User: How can a nanobody grip a surface where hydrophobic side chains lie among charges that are costly to bury without a partner? The target is a PIN domain-containing protein from Candidatus Thermoplasmatota.

Target sequence: MRAVILDTNALMMPYQFGINIERELSRLLGVCRIIVPTAVVEEVEKLSQQDGEVGRAATLGLSIIKKRGFRLMECAHKGDDGVIEAALKVDGAIVTNDKELKQKAKELELSVIYLRGGNRLEMEEELL

Starting nanobody: EVQLVESGGGLVQPGGSLRLSCAASGFTSSDYYDHWVRQAPGKGLEWIGRISSSGKAKYAPSLKSLVTISRDNSKNTLYLQMNSLRAEDTATYYCVRVDLLGEDDFEEHWGQGTTVTVSS

Predicted complex (target, then binder):
């Protein structure tokens, strides 16, 4: 069973693009573990306090974590490094469209799942 | 009770080699990842590499040519072989097991650490 790690921008996708993250991940991987690093939860919580579309996107993302019961993982690092740490722990694929995070993941031979064309998730093949 | 115990640390000269061990006991999962991580004095945690329960290893790119992770399943023991040691390899080294428990769960277990000092 494959693990996936959600980055902050992945949690914003349901509002921003109208996609169902769980359905898309199920289409790509079948049954998988969905994990959110605590540093990502903290970042989304801060964003949810903003007015406008960013705040609404983050609020929906938090509601999805709670309603679907995504597993939280405590990590020593914050931000992108926390997402990388989580992925390394469980050999997880990272769900993100952030170019810098994709590059860090590639350097460590970690798999990446990204949103293509605003409507579906795609997986970049693991080279090893 | 599950337990991980590191050993093999100590003082080593630059250019030397050292093999660290991590003895695992009490674990019942067959689906897990064993990791080596280290922490230099005053620094954050640095991931060295991992080995799966099936024996497939991955390494930090900067360390790939200097370290080897292996596992002896008959002794339930994880190893870290380090070569061409430098002062910057001075750190506390930890083994970490992540058990993959069913579809929706995992558990993370840490050893106490073993200290390696690289000094002339």
């Amino acid at each position: 069973m494959r693990a996936v790690i959600l980055d902050t921008n992945a949690l914003m996708m349901p509002y921003q693009f109208g996609i169902n993250i769980e359905r898309e991940l199920s289409r790509l991987l079948g049954v998988c573990r969905i994990i959110v690093p605590t540093a990502v939860v903290e970042e989304v919580e801060k964003l949810s306090q903003q007015d406008g579309e960013v705040g609404r996107a983050a609020t929906l993302g938090l509601s999805i974590i709670k309603k679907r019961g995504f597993r939280l993982m405590e990590c020593a690092h914050k931000g992108d490094d926390g997402v990388i740490e989580a992925a390394l722990k469980v050999d997880g694929a990272i769900v993100t469209n952030d170019k810098e995070l994709k590059q860090k993941a590639k350097e460590l031979e970690l798999s990446v799942i990204y949103l293509r064309g605003g409507n579906r998730l795609e997986m970049e093949e693991e080279l090893l | 009770e599950v337990q991980l115990v590191e050993s093999g640390g100590g003082l080593v000269q630059p250019g030397g080699s050292l093999r660290l061990s991590c003895a695992a006991s009490g674990f019942t999962s067959s689906d897990y990842y064993d990791h080596w991580v280290r922490q230099a004095p005053g620094k954050g945690l640095e991931w060295i590499g991992r080995i799966s329960s099936s024996g497939k290893a991955k390494y930090a790119p900067s360390l790939k040519s200097l370290v080897t992770i292996s596992r002896d399943n008959s002794k339930n023991t994880l190893y870290l072989q380090m070569n061409s040691l430098r002062a910057e390899d001075t750190a506390t080294y930890y083994c970490v097991r992540v058990d993959l428990l069913g579809e929706d769960d995992f558990e993370e277990h840490w050893g106490q650490g073993t200290t390696v000092t690289v000094s002339s």

Model: It has to match both shape and charge. All structures and binding effects here come from computed models of the complex, not from measurements. Each mutant is built on and compared with the baseline, the best design so far. The starting nanobody has no reliable placement on the target, so its residues have no assignable contacts.

User: What do S52L in the binder's CDR2 and D105G in its CDR3 do?

Model: The mutant ranks worse. It adds a hydrophobic side chain and removes a charge, but its placement is too uncertain to explain the result.

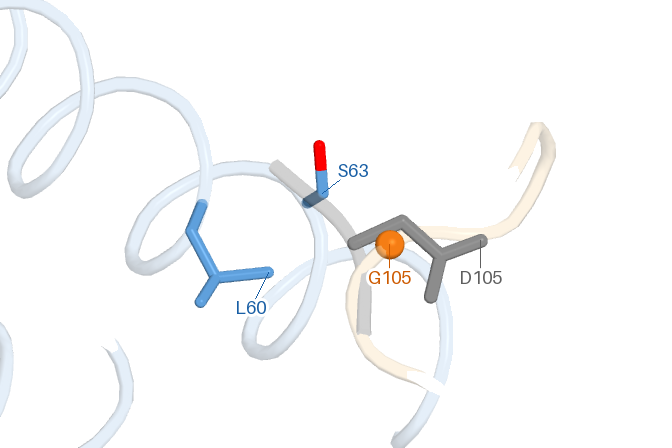
D105G near target L60 and S63, with the old binder overlaid on the new pose, the old side chain gray, the new residue orange and target residues blue. These views use one predicted model apiece and draw its polar contacts as dashes; the text follows the consensus of the predictions, so the two can differ.

User: What about R50K in CDR2, with L100N and D104Y in CDR3?

Model: Predicted affinity is lower. Lysine keeps the positive charge, asparagine adds polarity and tyrosine replaces an acid, but no dependable pose shows which matters.

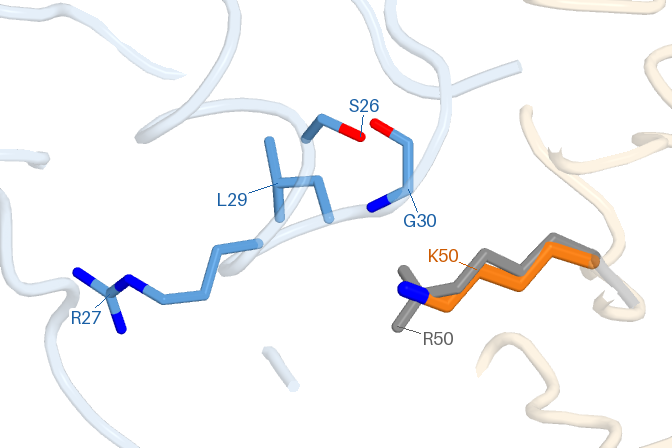
R50K near target S26, R27 and L29, with the old binder overlaid on the new pose.

User: And Y33I in CDR1 with D104G?

Model: Predicted affinity is about unchanged, so the baseline stays. Contacts can now be read, however: binder I33 rests against target V90 and D91, while G104 grazes target M1 and R33. Isoleucine plausibly suits the nonpolar valine, though the pair brings no net benefit.

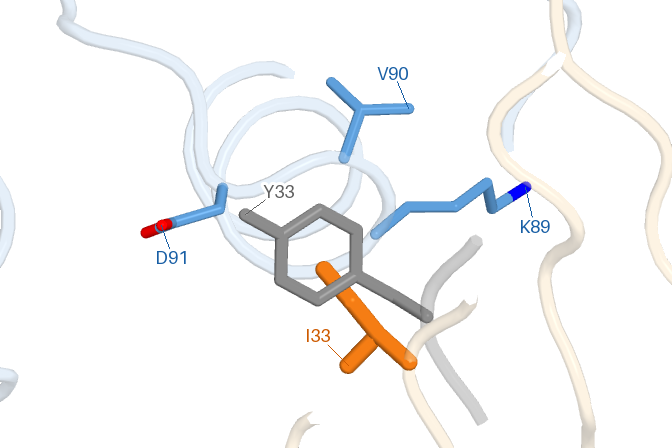
Y33I with target K89, V90 and D91.

User: How do L100I and F106M fare in CDR3?

Model: They give a predicted loss. Both positions stay hydrophobic while changing shape, and the binding geometry remains unresolved.

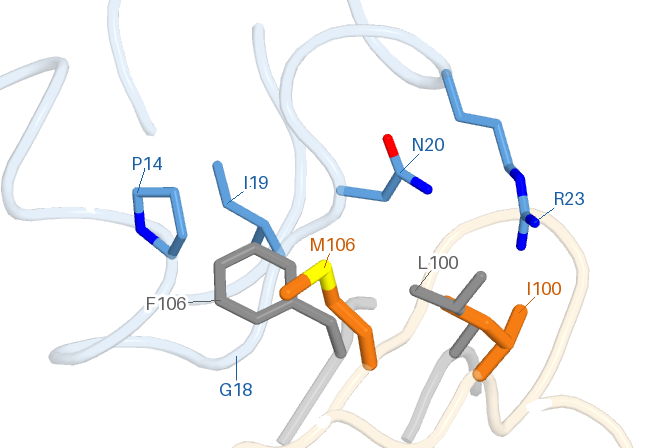
F106M and L100I near target P14, I19 and R23, with the old binder overlaid on the new pose.

User: What if Y33V, D105G and F106L come together?

Model: The predicted effect is negative. All three residues shrink, but there are no trustworthy contacts to suggest a cause.

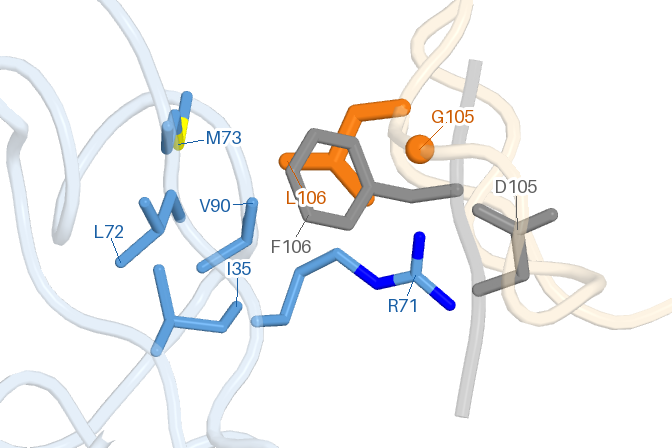
F106L and D105G with target I35, R71, M73 and V90.

User: What about G102L, E103I and D105Y?

Model: This mutant ranks worse. CDR3 trades a glycine and two acids for more hydrophobic residues without finding a definite place on the target.

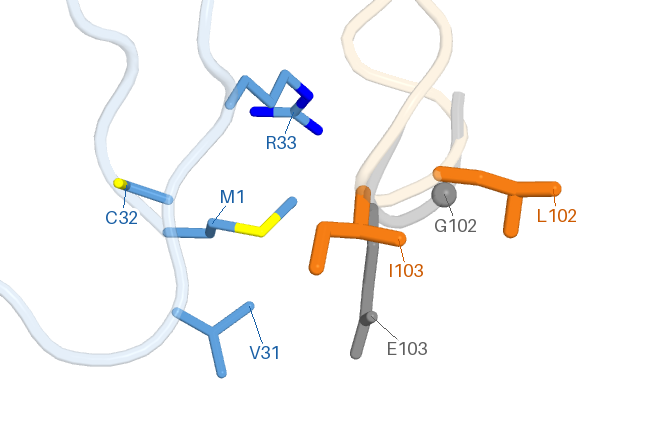
E103I and G102L with target M1, V31, C32 and R33.

User: And D31N with Y33I, both in CDR1?

Model: It ranks about level with the baseline and is not kept. Binder I33 again lies against target V90 and D91, while N31 finds no consistent partner. Since this mutant and Y33I with D104G share only the isoleucine change, it probably helps settle the pose.

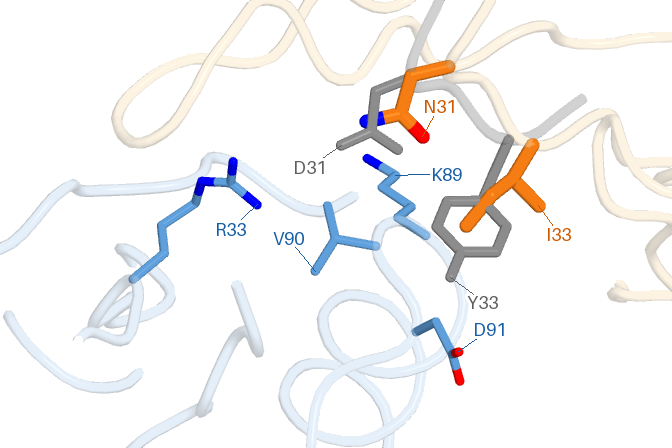
Y33I and D31N with target R33, K89, V90 and D91.

User: What do K58Y in CDR2 and L101E and G102V in CDR3 give?

Model: A predicted loss. The binder becomes more negative and gives up a flexible glycine, but the pose is too doubtful to implicate either.

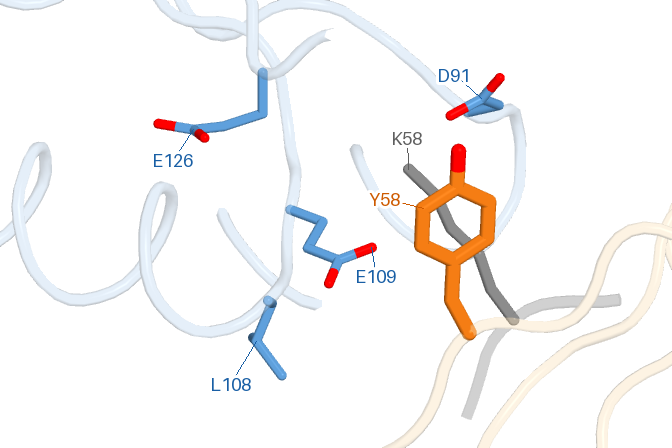
K58Y with target D91, L108, E109 and E126.

User: How about H35Q in CDR1, with L101W and F106Y?

Model: Predicted affinity is lower. CDR3 gains aromatic bulk and CDR1 loses a histidine ring, with no credible interface to interpret.

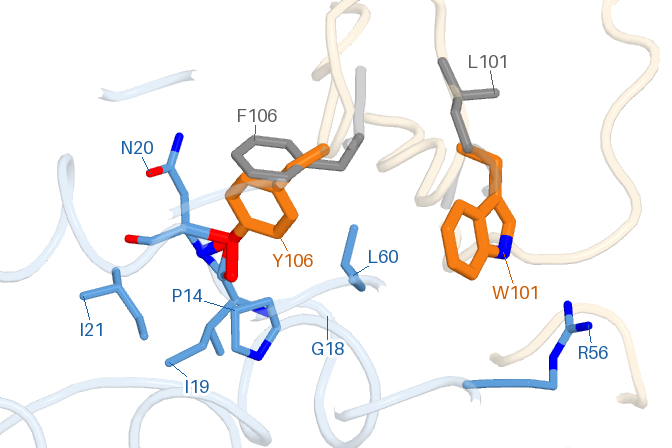
F106Y and L101W near target P14, I19, R56 and L60, with the old binder overlaid on the new pose.

User: And D31Y, V98R and G102Q?

Model: The combination ranks worse. Each residue grows and the net charge moves toward positive, but where the binder sits remains unclear.

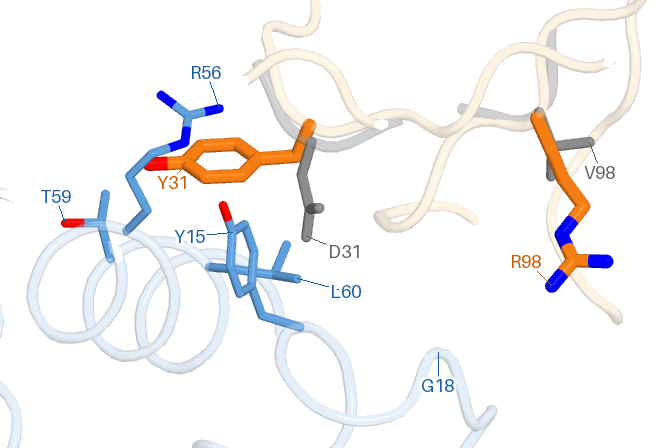
D31Y and V98R near target Y15, R56 and L60, with the old binder overlaid on the new pose.

User: What happens with Y33R, E103D and F106D?

Model: Their predicted effect is negative. Replacing two aromatic residues with charged ones may remove useful nonpolar surface, though no reliable pose supports that guess.

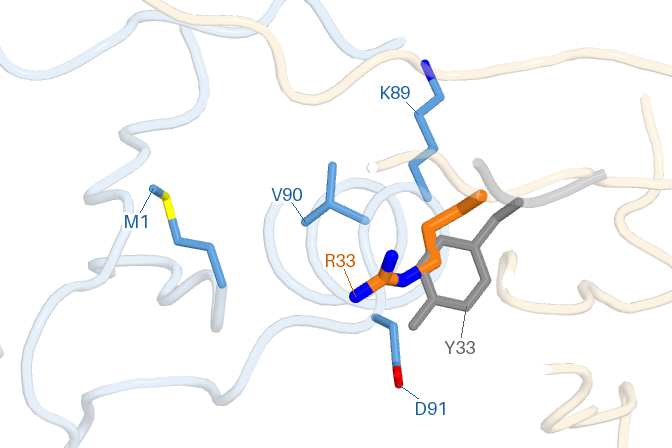
Y33R with target M1, K89, V90 and D91.

User: What about Y33I, D104G and D105G?

Model: The predicted gain is large, and this mutant becomes the baseline. Binder I33 sits against target V90 and D91, G104 brushes target M1, R33 and R71, and G105 makes a backbone hydrogen bond to target R33.

Y33I with D104G is roughly neutral, so D105G makes the difference on that background. Glycine may let the loop bend to present its backbone to the target. Yet D105G also appears in two mutants that rank worse, so its benefit seems to depend on the accompanying changes.

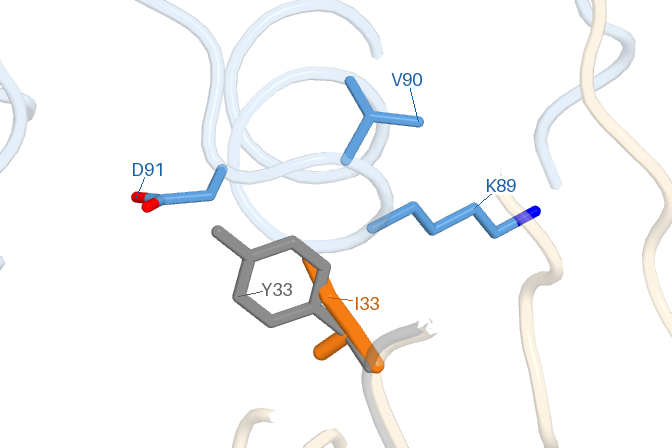
Y33I beside target K89, V90 and D91.

User: From this baseline, what do R50Y and G104H do?

Model: Binder R50 lies against target D91, forms a salt bridge with it and hydrogen-bonds to the backbone of target L88. G104 has only its glancing contacts. Replacing them lowers predicted affinity.

Y50 still touches and hydrogen-bonds to target D91, but H104 has no stable contact. Binder K56 gains a salt bridge to target D91 and K58 meets target L110, while binder L101, E103 and G105 lose their backbone hydrogen bonds to target R33 and R71. Loosening CDR3 probably outweighs the additions, though either change could be responsible.

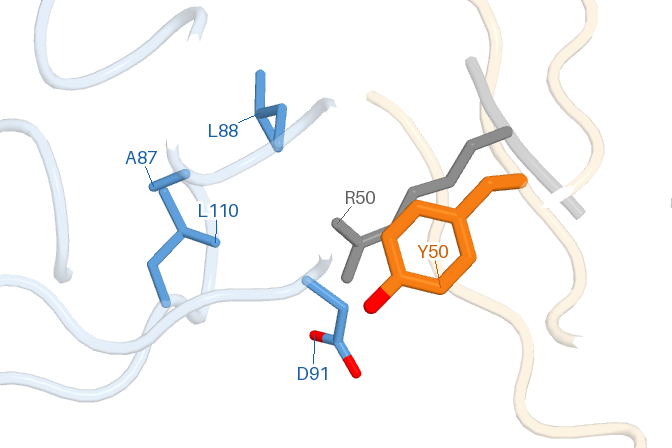
R50Y with target A87, L88, D91 and L110.

User: And K58N with V98F?

Model: Binder K58 hydrogen-bonds to the backbone of target E109, and V98 lightly touches target K89 and V90. The mutant ranks far worse and no longer has a dependable pose. Asparagine may lack lysine's reach, or phenylalanine may crowd the base of CDR3; the two effects cannot be separated.

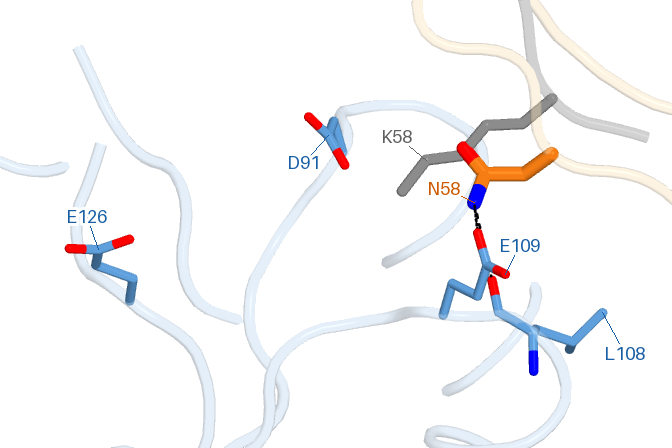
K58N with target D91, L108, E109 and E126.

User: What about S52L and E103D?

Model: Binder S52 has no consistent target contact, and E103 makes a backbone hydrogen bond to target R71. Predicted affinity is much higher, making this the new baseline.

L52 now rests against target D91, and D103 keeps the backbone bond while adding a salt bridge to target R71. Binder K58 gains a salt bridge to target D91. R50 keeps its own, but loses its packing there and its bond to target L88.

Leucine may fill unused space, and the shorter acid may align better with the arginine. Neither change is isolated, and each appears earlier in a mutant that ranks worse, so they may need an established interface.

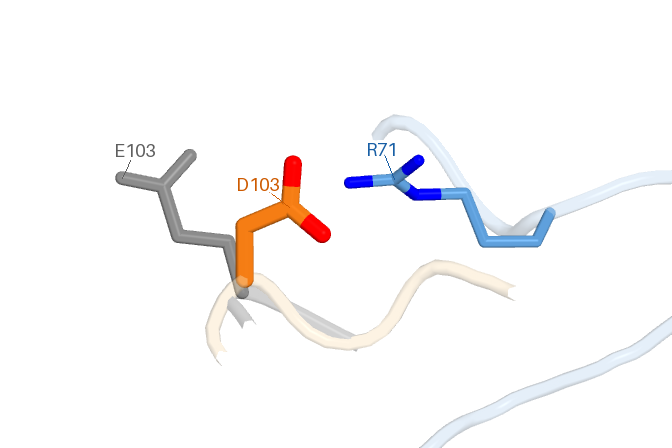
E103D with target R71.

User: How do K58R, D103Y and G104N fare?

Model: Binder K58 engages target D91 and the E109 backbone, D103 holds target R71, and G104 skims target M1, R33 and R71. The predicted loss is large, and the placement becomes uncertain. Tyrosine cannot keep the salt bridge, asparagine may restrict the loop, and arginine keeps the charge in a different shape. Any of these could contribute.

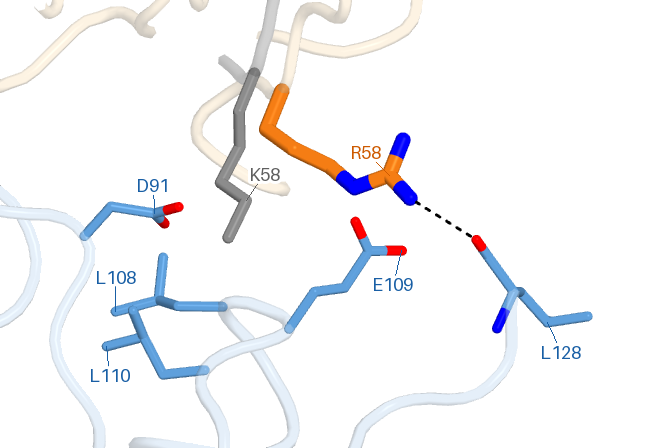
K58R with target D91, L108, E109, L110 and L128.

User: And L52K with G104W?

Model: Binder L52 lies against target D91, while G104 has the same light contacts. This mutant ranks far worse. K52 keeps the packing and adds a salt bridge to target D91, but W104 only grazes target R71. Binder L100 and L101 lose their packing and backbone bond, respectively, to target R33, and D103 loses its salt bridge. Tryptophan may displace CDR3 at a cost the new charge pair cannot repay, although its effect is not isolated.

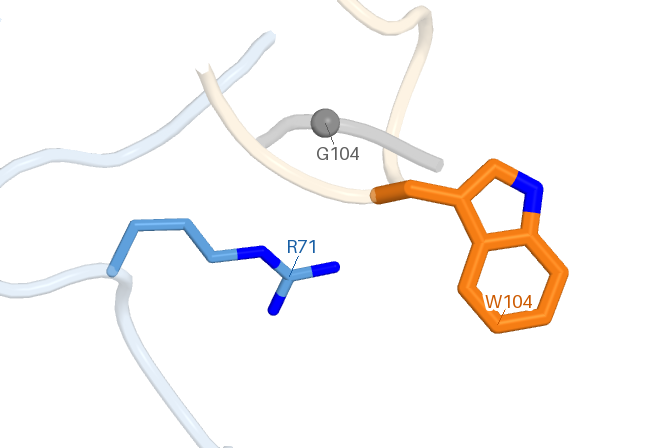
G104W near target R71, with the old binder overlaid on the new pose.

User: Which design is best overall?

Model: The one carrying Y33I, S52L, E103D, D104G and D105G. It ranks far better than the start and has a confidently predicted interface.

Final sequence: EVQLVESGGGLVQPGGSLRLSCAASGFTSSDYIDHWVRQAPGKGLEWIGRILSSGKAKYAPSLKSLVTISRDNSKNTLYLQMNSLRAEDTATYYCVRVDLLGDGGFEEHWGQGTTVTVSS

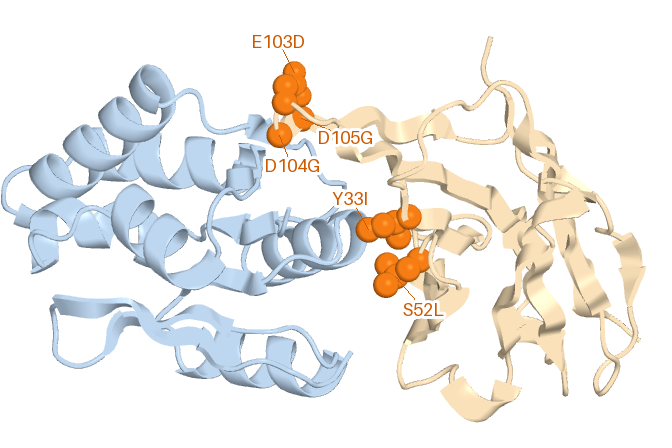
The whole final complex, with the target pale blue, the binder pale orange and side chains that differ from the start as orange spheres.

User: What does this target want from a binder?

Model: Around target V90 and D91, the predictions favor aliphatic side chains at binder positions 33 and 52, with positive R50 and K58 pairing with the aspartate. Along the strands bearing target R33 and R71, they favor aspartate at binder 103 and glycines at 104 and 105, with backbone hydrogen bonds from 101, 103 and 105.

Unchanged residues complete the modelled interface, though none is tested alone. Binder L100 covers target R33 and V90, F106 meets target I35 and M73, and framework W47 and P61 touch target L88 and L108. Binder D31, K64 and E108 form salt bridges with target R33, E109 and K89, respectively, and binder H35 bonds to the target K89 backbone.

The predictions disfavor combinations that enlarge binder 104, remove the charges at 50, 58 or 103, or gain a salt bridge at the expense of CDR3's close fit.